The binder covered a largely helical face of a glutaredoxin from Pancrustacea, where exposed nonpolar side chains lay among polar ones, bordered by loops carrying charged residues.

Target sequence: MVNNNKVVVFMKGVPEQPRCGFSNAVVQILRMHGVQYEAHDVLSDESLRQGIKDFSNWPTIPQVFINGEFVGGCDIMLQMHQSGDLIEELEKVGIKSALLLAKEKEDAEKKS

Starting binder, a 91-residue minibinder: SAAALAAEDEDLSPEELLRMMGPPIIIASDYVRIYGREAKEEEAKELIRRLERALRRMVDEARRVAEGRGGAYRSVSRELASLMEALWAHR

Computed backbone of the complex, before any changes:
Amino acid sequence: MVNNNKVVVFMKGVPEQPRCGFSNAVVQILRMHGVQYEAHDVLSDESLRQGIKDFSNWPTIPQVFINGEFVGGCDIMLQMHQSGDLIEELEKVGIKSALLLAKEKEDAEKKS
Amino acid sequence: SAAALAAEDEDLSPEELLRMMGPPIIIASDYVRIYGREAKEEEAKELIRRLERALRRMVDEARRVAEGRGGAYRSVSRELASLMEALWAHR
């Protein structure tokens, strides 16, 4: 399941209608980066909800996978977004973040 | 829709609600910073201004929640999400 797209998200609700503020945050982070991802609504399938927690050994939803590897939930995604690490993780799998260009432009304008 | 976003969070304690409010504020602030610099069309500029106002309301709501007086989180959160989606689609 997690190998159909480079980025896969297990969330409460769907990207068009997140059912949880934490799931909504993950969706918005990925939108800022311009990332195409596959989403699975765990509220529609309790066996999926428990199965993904067991698979990742992570107790909460949302859960983000990049190239088949569990990356984290909302808090980790936010931390990586703020630090710039998410841009690097995406580049490792061939995804150029929309924010990379904005970051490079901002750095050039600040010149120190 | 907006109602769907609110349903899962309806019984949050004040502490849990404050924790839930952090990510939307941070993300919306980044939208304003990043896309506000690039906005050239008047419609995009107006969306940024509306997002800035909604951000201020969310910060005010967080203060009210911390004081035990919150009640508008769901509506302000829905507004933030809608504005960010509109801004993204406008790009």

At the start, the binder's second helix lay across target Gly21, Phe22, Ala25, Ile29, Met32 and Leu78. Its first helix reached target Lys12 and Arg19, and its fourth met target Gln28 and Arg31. All structures and outcomes were computed rather than measured, with each effect judged by comparing predicted interfaces. Every round made replacements in the working design, the best binder up to that point.

## Round 1: position 24

Changing proline 24 to glutamate was predicted to strengthen binding greatly. The proline had made no lasting contact, whereas Glu24 lay against target Gly21 and hydrogen-bonded to target Asn24. Removing one of two consecutive prolines may also have eased the helix. Although binder Glu85 lost its salt bridge to target Arg31, this became the working design.

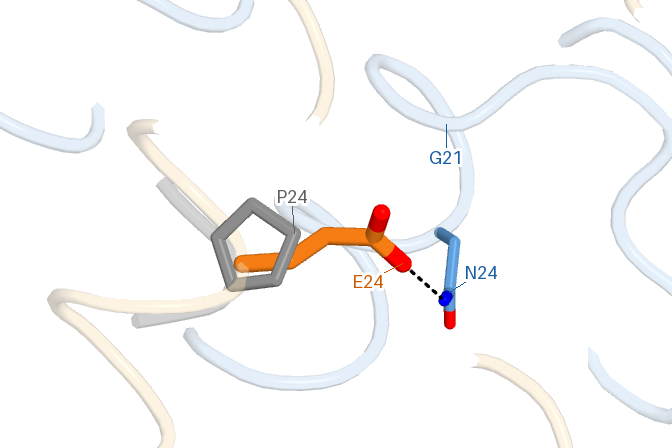
Proline 24 (gray) to glutamate (orange), with target Gly21 and Asn24 in blue. Dashes in these pictures mark polar contacts in a single prediction; the text goes by what most predictions agree on, which may be fewer bonds.

## Round 2: positions 23, 27 and 85

Proline 23 to serine, isoleucine 27 to valine and glutamate 85 to threonine were together predicted to be helpful, and all were kept. Ser23 only grazed target Cys74 and Leu78, where the proline had rested. Val27 held on to target Ala25, Gln28 and Ile29 without reaching Leu78, and Thr85 hydrogen-bonded to target Arg31. Binder Glu24 lost its hydrogen bond. Smaller side chains may have let the helices settle better, but no one replacement could be credited.

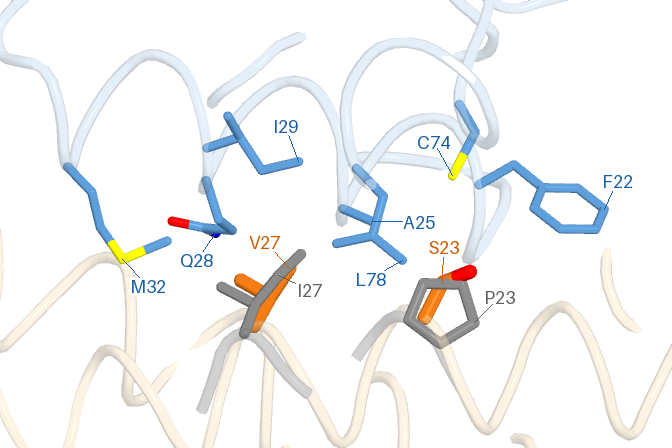
Isoleucine 27 to valine and proline 23 to serine, with target Phe22, Ala25, Gln28, Ile29, Met32, Cys74 and Leu78.

## Round 3: position 31

The replacement of tyrosine 31 to methionine was predicted to be harmless but brought no gain, so the tyrosine stayed. It had touched target Gln28 and Met32 and hydrogen-bonded to the former. Methionine kept only the Met32 contact, suggesting that the ring and its hydrogen bond were dispensable.

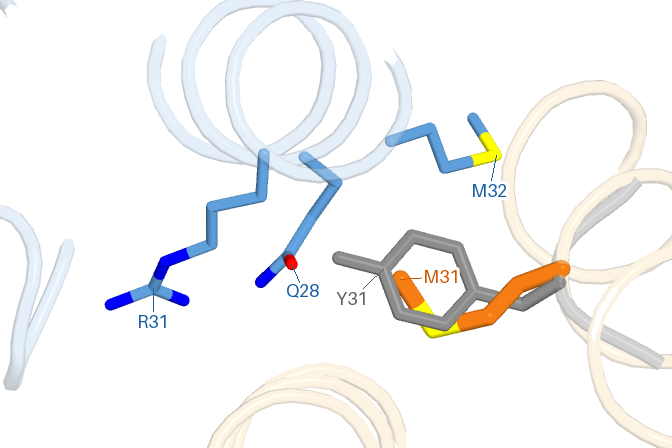
Tyrosine 31 to methionine, beside target Gln28, Arg31 and Met32.

## Round 4: positions 20, 35 and 81

With methionine 20 to leucine, tyrosine 35 to leucine and alanine 81 to asparagine, the design was much less likely to bind, by the model. Leu20 still covered target Gly21 and Phe22, Leu35 gave up faint contacts with target Arg31 and Met32, and Asn81 gained hydrogen bonds to target Asn24 and Gln28. However, binder Glu24, Val27 and Tyr31 each lost some packing, a loosening that may have outweighed the new bonds. The set was dropped.

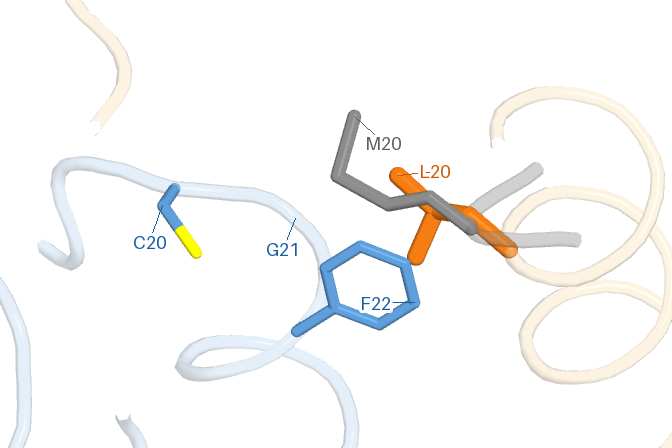
Methionine 20 to leucine, with target Cys20, Gly21 and Phe22.

## Round 5: positions 14 and 88

Proline 14 to arginine and tryptophan 88 to tyrosine left predicted binding about the same and were not adopted. Position 14 had no stable target contact either way. Tyr88 leaned on target Arg31 as the tryptophan had, so either aromatic ring seemed to serve.

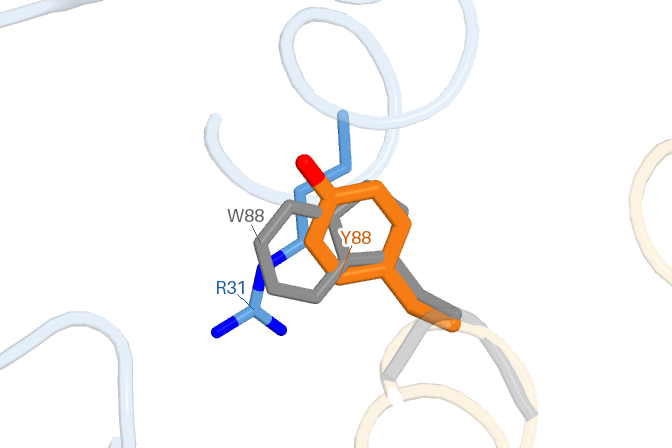
Tryptophan 88 to tyrosine, next to target Arg31.

## Round 6: positions 16, 37 and 84

Glutamate 16 to tyrosine, arginine 37 to glycine and methionine 84 to glutamate were predicted to destabilize the complex severely and were discarded. Binder Tyr16 made fuller contact with target Phe22, but Gly37 lost a light touch on target Glu106, Glu84 lost the methionine's contact with target Gln28, and the binder shifted. Both a flexible glycine within a helix and a charge at a packing position were plausible causes.

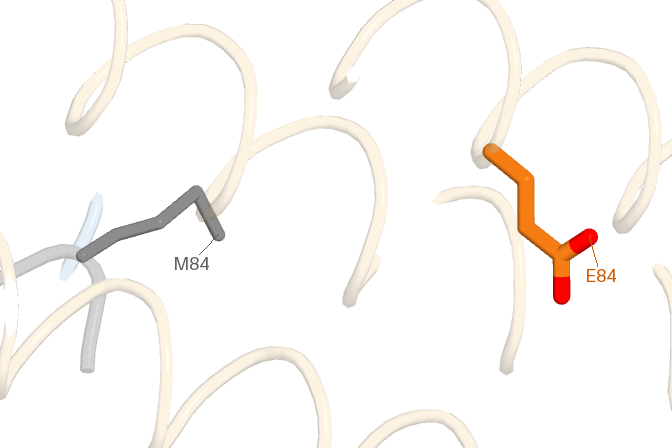
Methionine 84 to glutamate, with the old binder laid onto the new pose and no target residue near enough to draw.

## Round 7: position 31

Changing tyrosine 31 to arginine was predicted to be very harmful, and the working design stood. The arginine kept contact with target Met32 and lost target Gln28, but methionine had done the same without penalty. The likelier cause was therefore the positive charge, placed against the target's nonpolar Met32 and near its own Arg31.

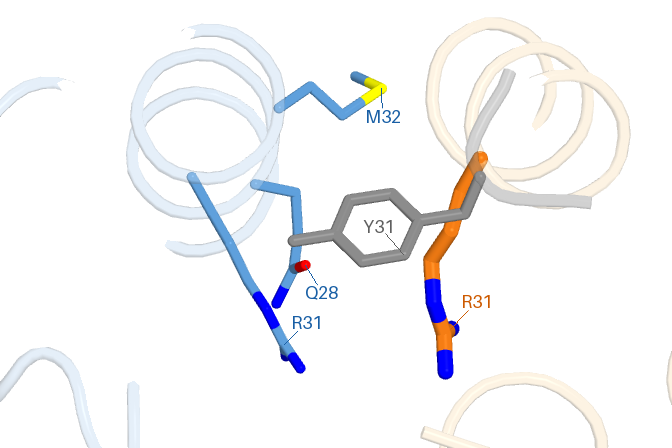
Tyrosine 31 to arginine, with target Gln28, Arg31 and Met32.

## Round 8: positions 27, 31 and 85

Valine 27 to isoleucine, tyrosine 31 to phenylalanine and threonine 85 to glutamate were predicted to weaken binding sharply and were not kept. Ile27 reached further, to target Met32 and Leu78, while Phe31 exchanged target Gln28 for Arg31 and stayed on Met32. Glu85 formed a salt bridge to target Arg31 in place of the threonine's hydrogen bond. These contacts did not obviously explain the loss, though the larger residue at 27 may have crowded the interface.

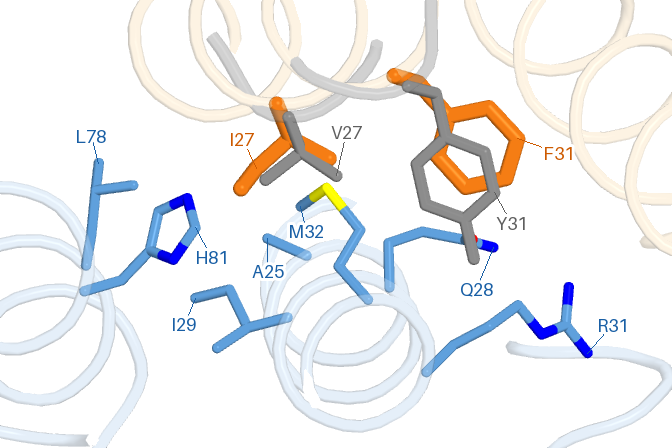
Valine 27 to isoleucine and tyrosine 31 to phenylalanine, with target Ala25, Gln28, Ile29, Arg31, Met32, Leu78 and His81.

## Round 9: positions 30 and 85

The pairing of aspartate 30 to valine with threonine 85 to aspartate was predicted to diminish binding greatly and was set aside. Val30 still touched target Met32 but could not make the aspartate's hydrogen bond to target His81. Asp85 formed a salt bridge with target Arg31. Either the missing histidine bond or the cost of partly burying a carboxylate at 85 could have been responsible.

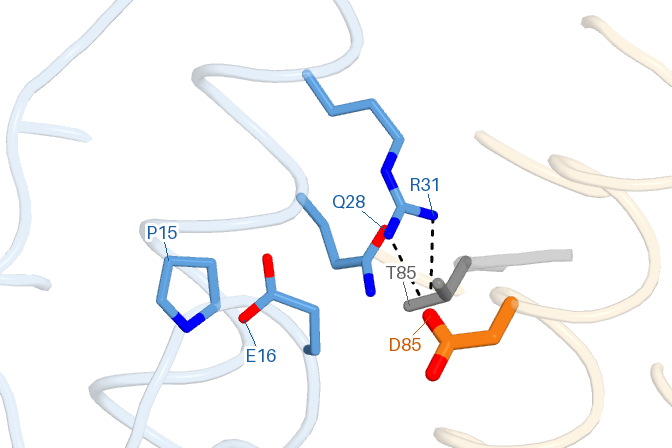
Threonine 85 to aspartate, with target Pro15, Glu16, Gln28 and Arg31.

## Round 10: positions 31 and 89

Tyrosine 31 to methionine and alanine 89 to arginine were predicted to boost binding, and both entered the working design. Met31 again kept only target Met32. Arg89 brushed target Glu16, which the alanine had not reached, and binder Thr85 gained a hydrogen bond to target Gln28. Since the methionine alone had been neutral, the arginine appeared to make the difference, perhaps through attraction to the glutamate.

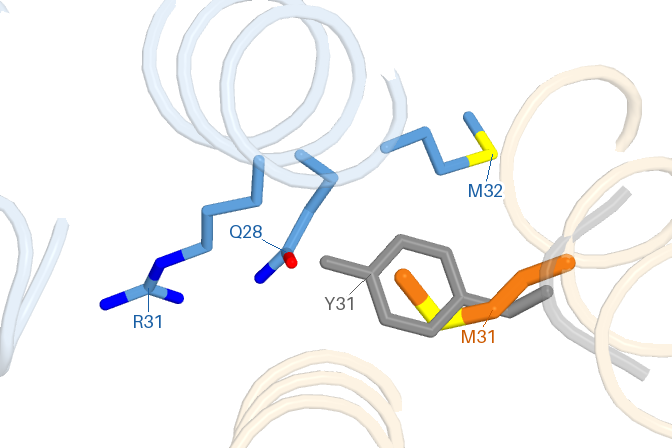
Tyrosine 31 to methionine, with target Gln28, Arg31 and Met32.

## Round 11: positions 23, 35 and 89

Serine 23 to proline, tyrosine 35 to phenylalanine and arginine 89 to alanine made the design far less likely to bind, by the model, and none was retained. Pro23 returned to target Cys74 and Leu78, while positions 35 and 89 lost their faint contacts. Binder Arg19, a helical turn from the proline, lost both target Phe22 and its salt bridge to target Asp75. That disturbance may have compounded the removal of Arg89.

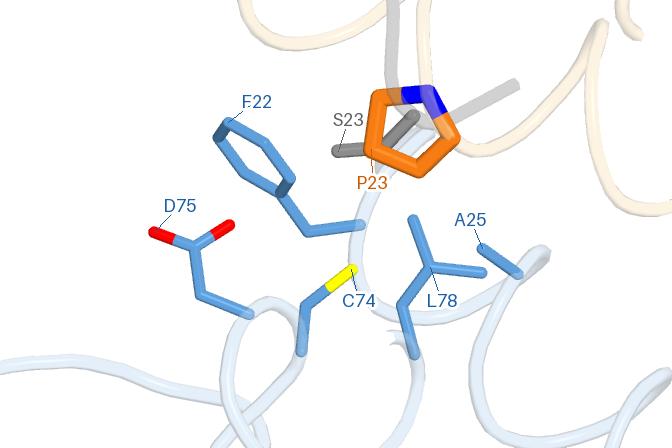
Serine 23 to proline, with target Phe22, Ala25, Cys74, Asp75 and Leu78.

## Round 12: positions 27, 34 and 85

Valine 27 to isoleucine, isoleucine 34 to valine and threonine 85 to glutamate were predicted to be strongly harmful and were dropped. Ile27 again extended to target Leu78, and Val34 preserved the contact with target Leu99. Glu85 traded hydrogen bonds to target Gln28 and Arg31 for a salt bridge to the latter. The recurrence of Ile27 with Glu85 from round 8 cast suspicion on that pair without separating them.

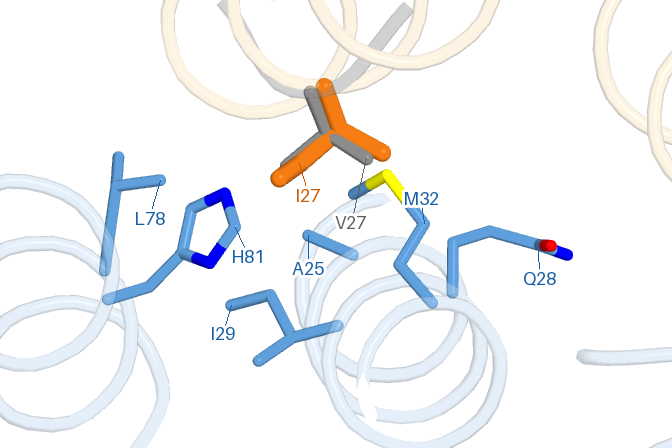
Valine 27 to isoleucine, among target Ala25, Gln28, Ile29, Met32, Leu78 and His81.

## Round 13: positions 19, 27 and 30

Arginine 19 to tyrosine, valine 27 to asparagine and aspartate 30 to lysine were predicted to destabilize the complex greatly and were rejected. The binder could not be placed reliably, so its new contacts were unknown. The replacements removed the partners of target Asp75 and His81 and put a polar amide where valine had met target Ala25 and Ile29, and any of these might have mattered.

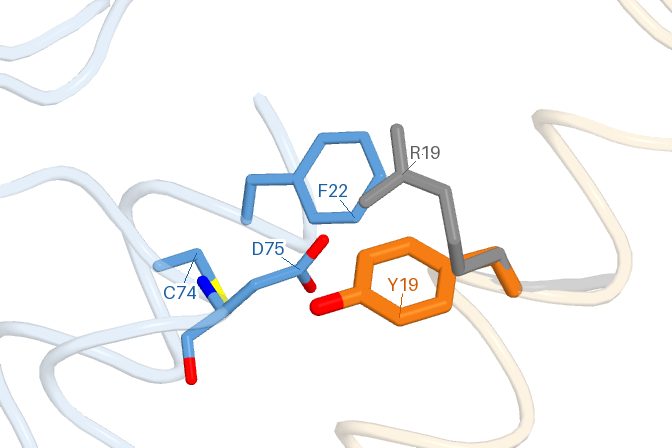
Arginine 19 to tyrosine, with the variant laid onto the earlier pose beside target Phe22, Cys74 and Asp75.

## Round 14: positions 35, 36 and 37

Taken together, tyrosine 35 to methionine, glycine 36 to alanine and arginine 37 to lysine were predicted to weaken binding, so the working design stood. Met35 lost the tyrosine's glancing contacts with target Arg31 and Met32, position 36 stayed off the target, and Lys37 skimmed target Glu106 as the arginine had. Binder Thr85 lost its bond to target Gln28, hinting at an indirect effect.

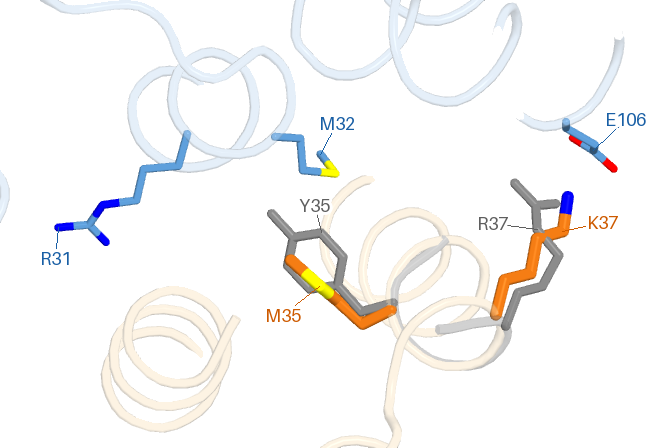
Arginine 37 to lysine and tyrosine 35 to methionine, with target Arg31, Met32 and Glu106.

## Round 15: positions 30, 85 and 88

Aspartate 30 to tyrosine, threonine 85 to asparagine and tryptophan 88 to aspartate were predicted to diminish binding steeply and were discarded. Tyr30 spread over target Met32, His81 and Gln82 but lost the hydrogen bond to the histidine. Asn85 kept the threonine's bonds and added one to the backbone of target Glu16, and Asp88 still touched target Arg31. Losing the histidine bond or the broad ring at 88 may have outweighed the gains.

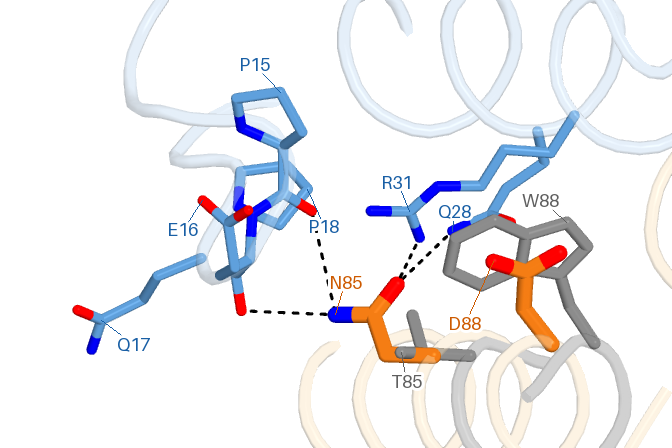
Threonine 85 to asparagine and tryptophan 88 to aspartate, with target Pro15 through Pro18, Gln28 and Arg31.

## Round 16: position 2

Changing alanine 2 to proline was predicted to be harmless, with no benefit, and was not carried forward. Neither residue engaged the target, and proline is usually tolerated at the start of a helix. Binder Glu8 switched its salt bridge from target Arg19 to target Arg49.

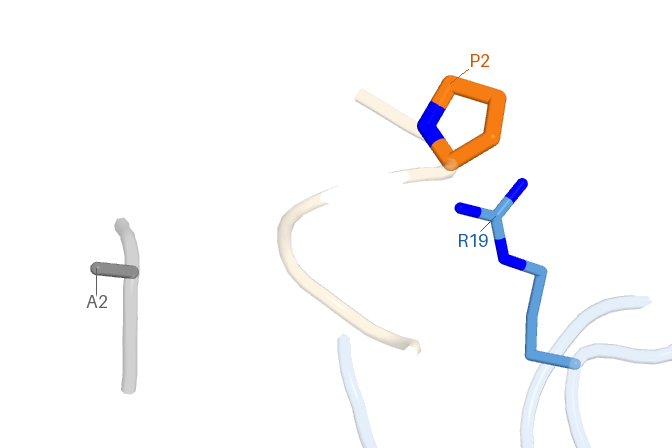
Alanine 2 to proline, with the old binder laid onto the new pose and target Arg19 drawn.

## Round 17: position 40

Lysine 40 to arginine made little difference to predicted binding, and the lysine remained. This loop position kept its charge and stayed clear of the target. Binder Glu8 again lost its salt bridge to target Arg19, suggesting that this particular pairing was not essential.

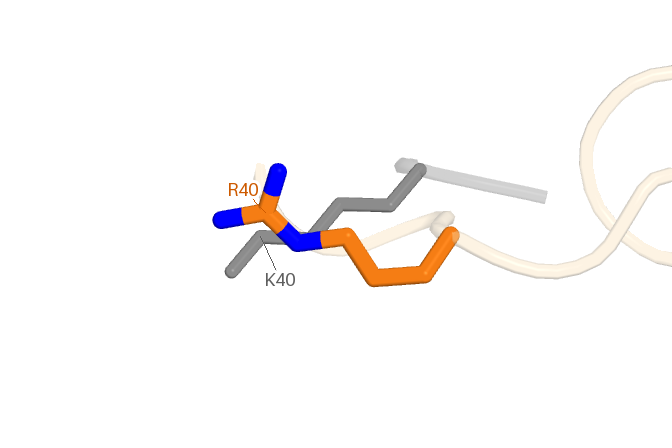
Lysine 40 to arginine, with no target residue close enough to show.

## Round 18: positions 8, 20 and 26

Glutamate 8 to lysine, methionine 20 to isoleucine and isoleucine 26 to glycine were predicted to weaken binding greatly and were not adopted. Lys8 left target Arg19 and Gly26 lost target Leu78, while Ile20 stayed on target Gly21 and Phe22. The binder shifted, and its Arg19 came off target Phe22. Charge reversal beside a basic loop and the loss of a nonpolar side chain within the helix were both plausible causes.

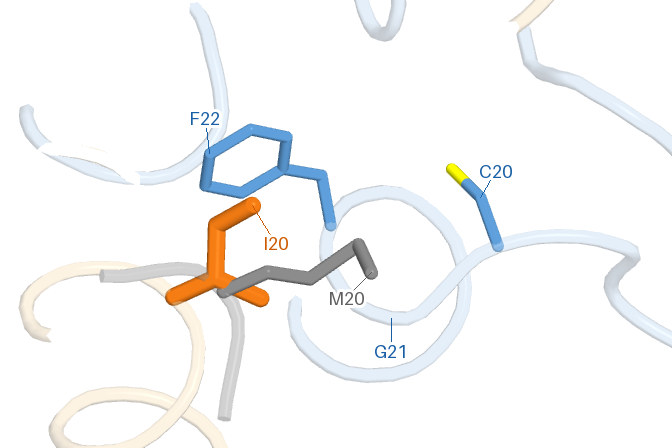
Methionine 20 to isoleucine, with target Cys20, Gly21 and Phe22.

## What this target wants from a binder

The best design came from round 10 and was far more likely to bind than the starting one, by the model. It carried Ser23, Glu24, Val27, Met31, Thr85 and Arg89.

Final sequence: SAAALAAEDEDLSPEELLRMMGSEIIVASDMVRIYGREAKEEEAKELIRRLERALRRMVDEARRVAEGRGGAYRSVSRELASLMTALWRHR

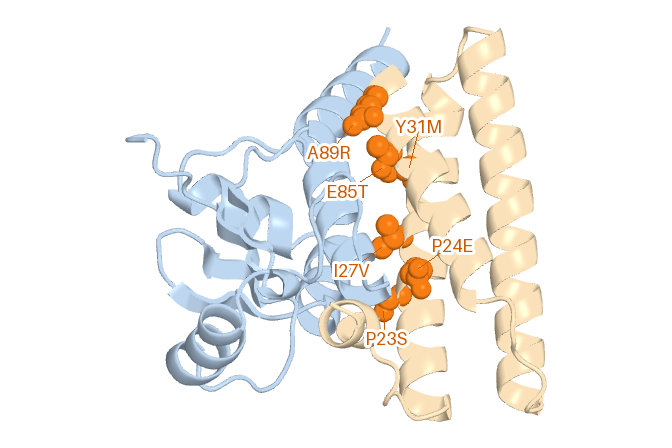
The final complex, with the target pale blue, the binder pale orange and side chains that differ from the start as orange spheres.

The predictions favored a second helix with a nonpolar face: binder Met20 on target Gly21 and Phe22, Ile26 on target Leu78, a compact Val27 against target Ala25, Gln28 and Ile29, methionine or tyrosine at 31 on target Met32, and Ile34 on target Leu99. Alongside it, binder Arg19 paired with target Asp75 and binder Asp30 with target His81. Glutamate in place of proline at 24 was the clearest single gain. In the fourth helix, the predictions favored Met84 on target Gln28, a neutral Thr85 bonding to target Gln28 and Arg31, an aromatic ring at 88, and Arg89 near target Glu16. The binder's acidic Glu8 and Asp9 faced target Arg19 and Lys12.

Arginine at binder position 31 was the clearest thing to avoid. Other warnings came only from combined replacements: proline at 23, isoleucine at 27, acidic residues at 84, 85 or 88, lysine at 8, glycine at 26 or 37, and the loss of Met20, Asp30 or Tyr35. An added salt bridge or a larger side chain did not reliably improve predicted binding.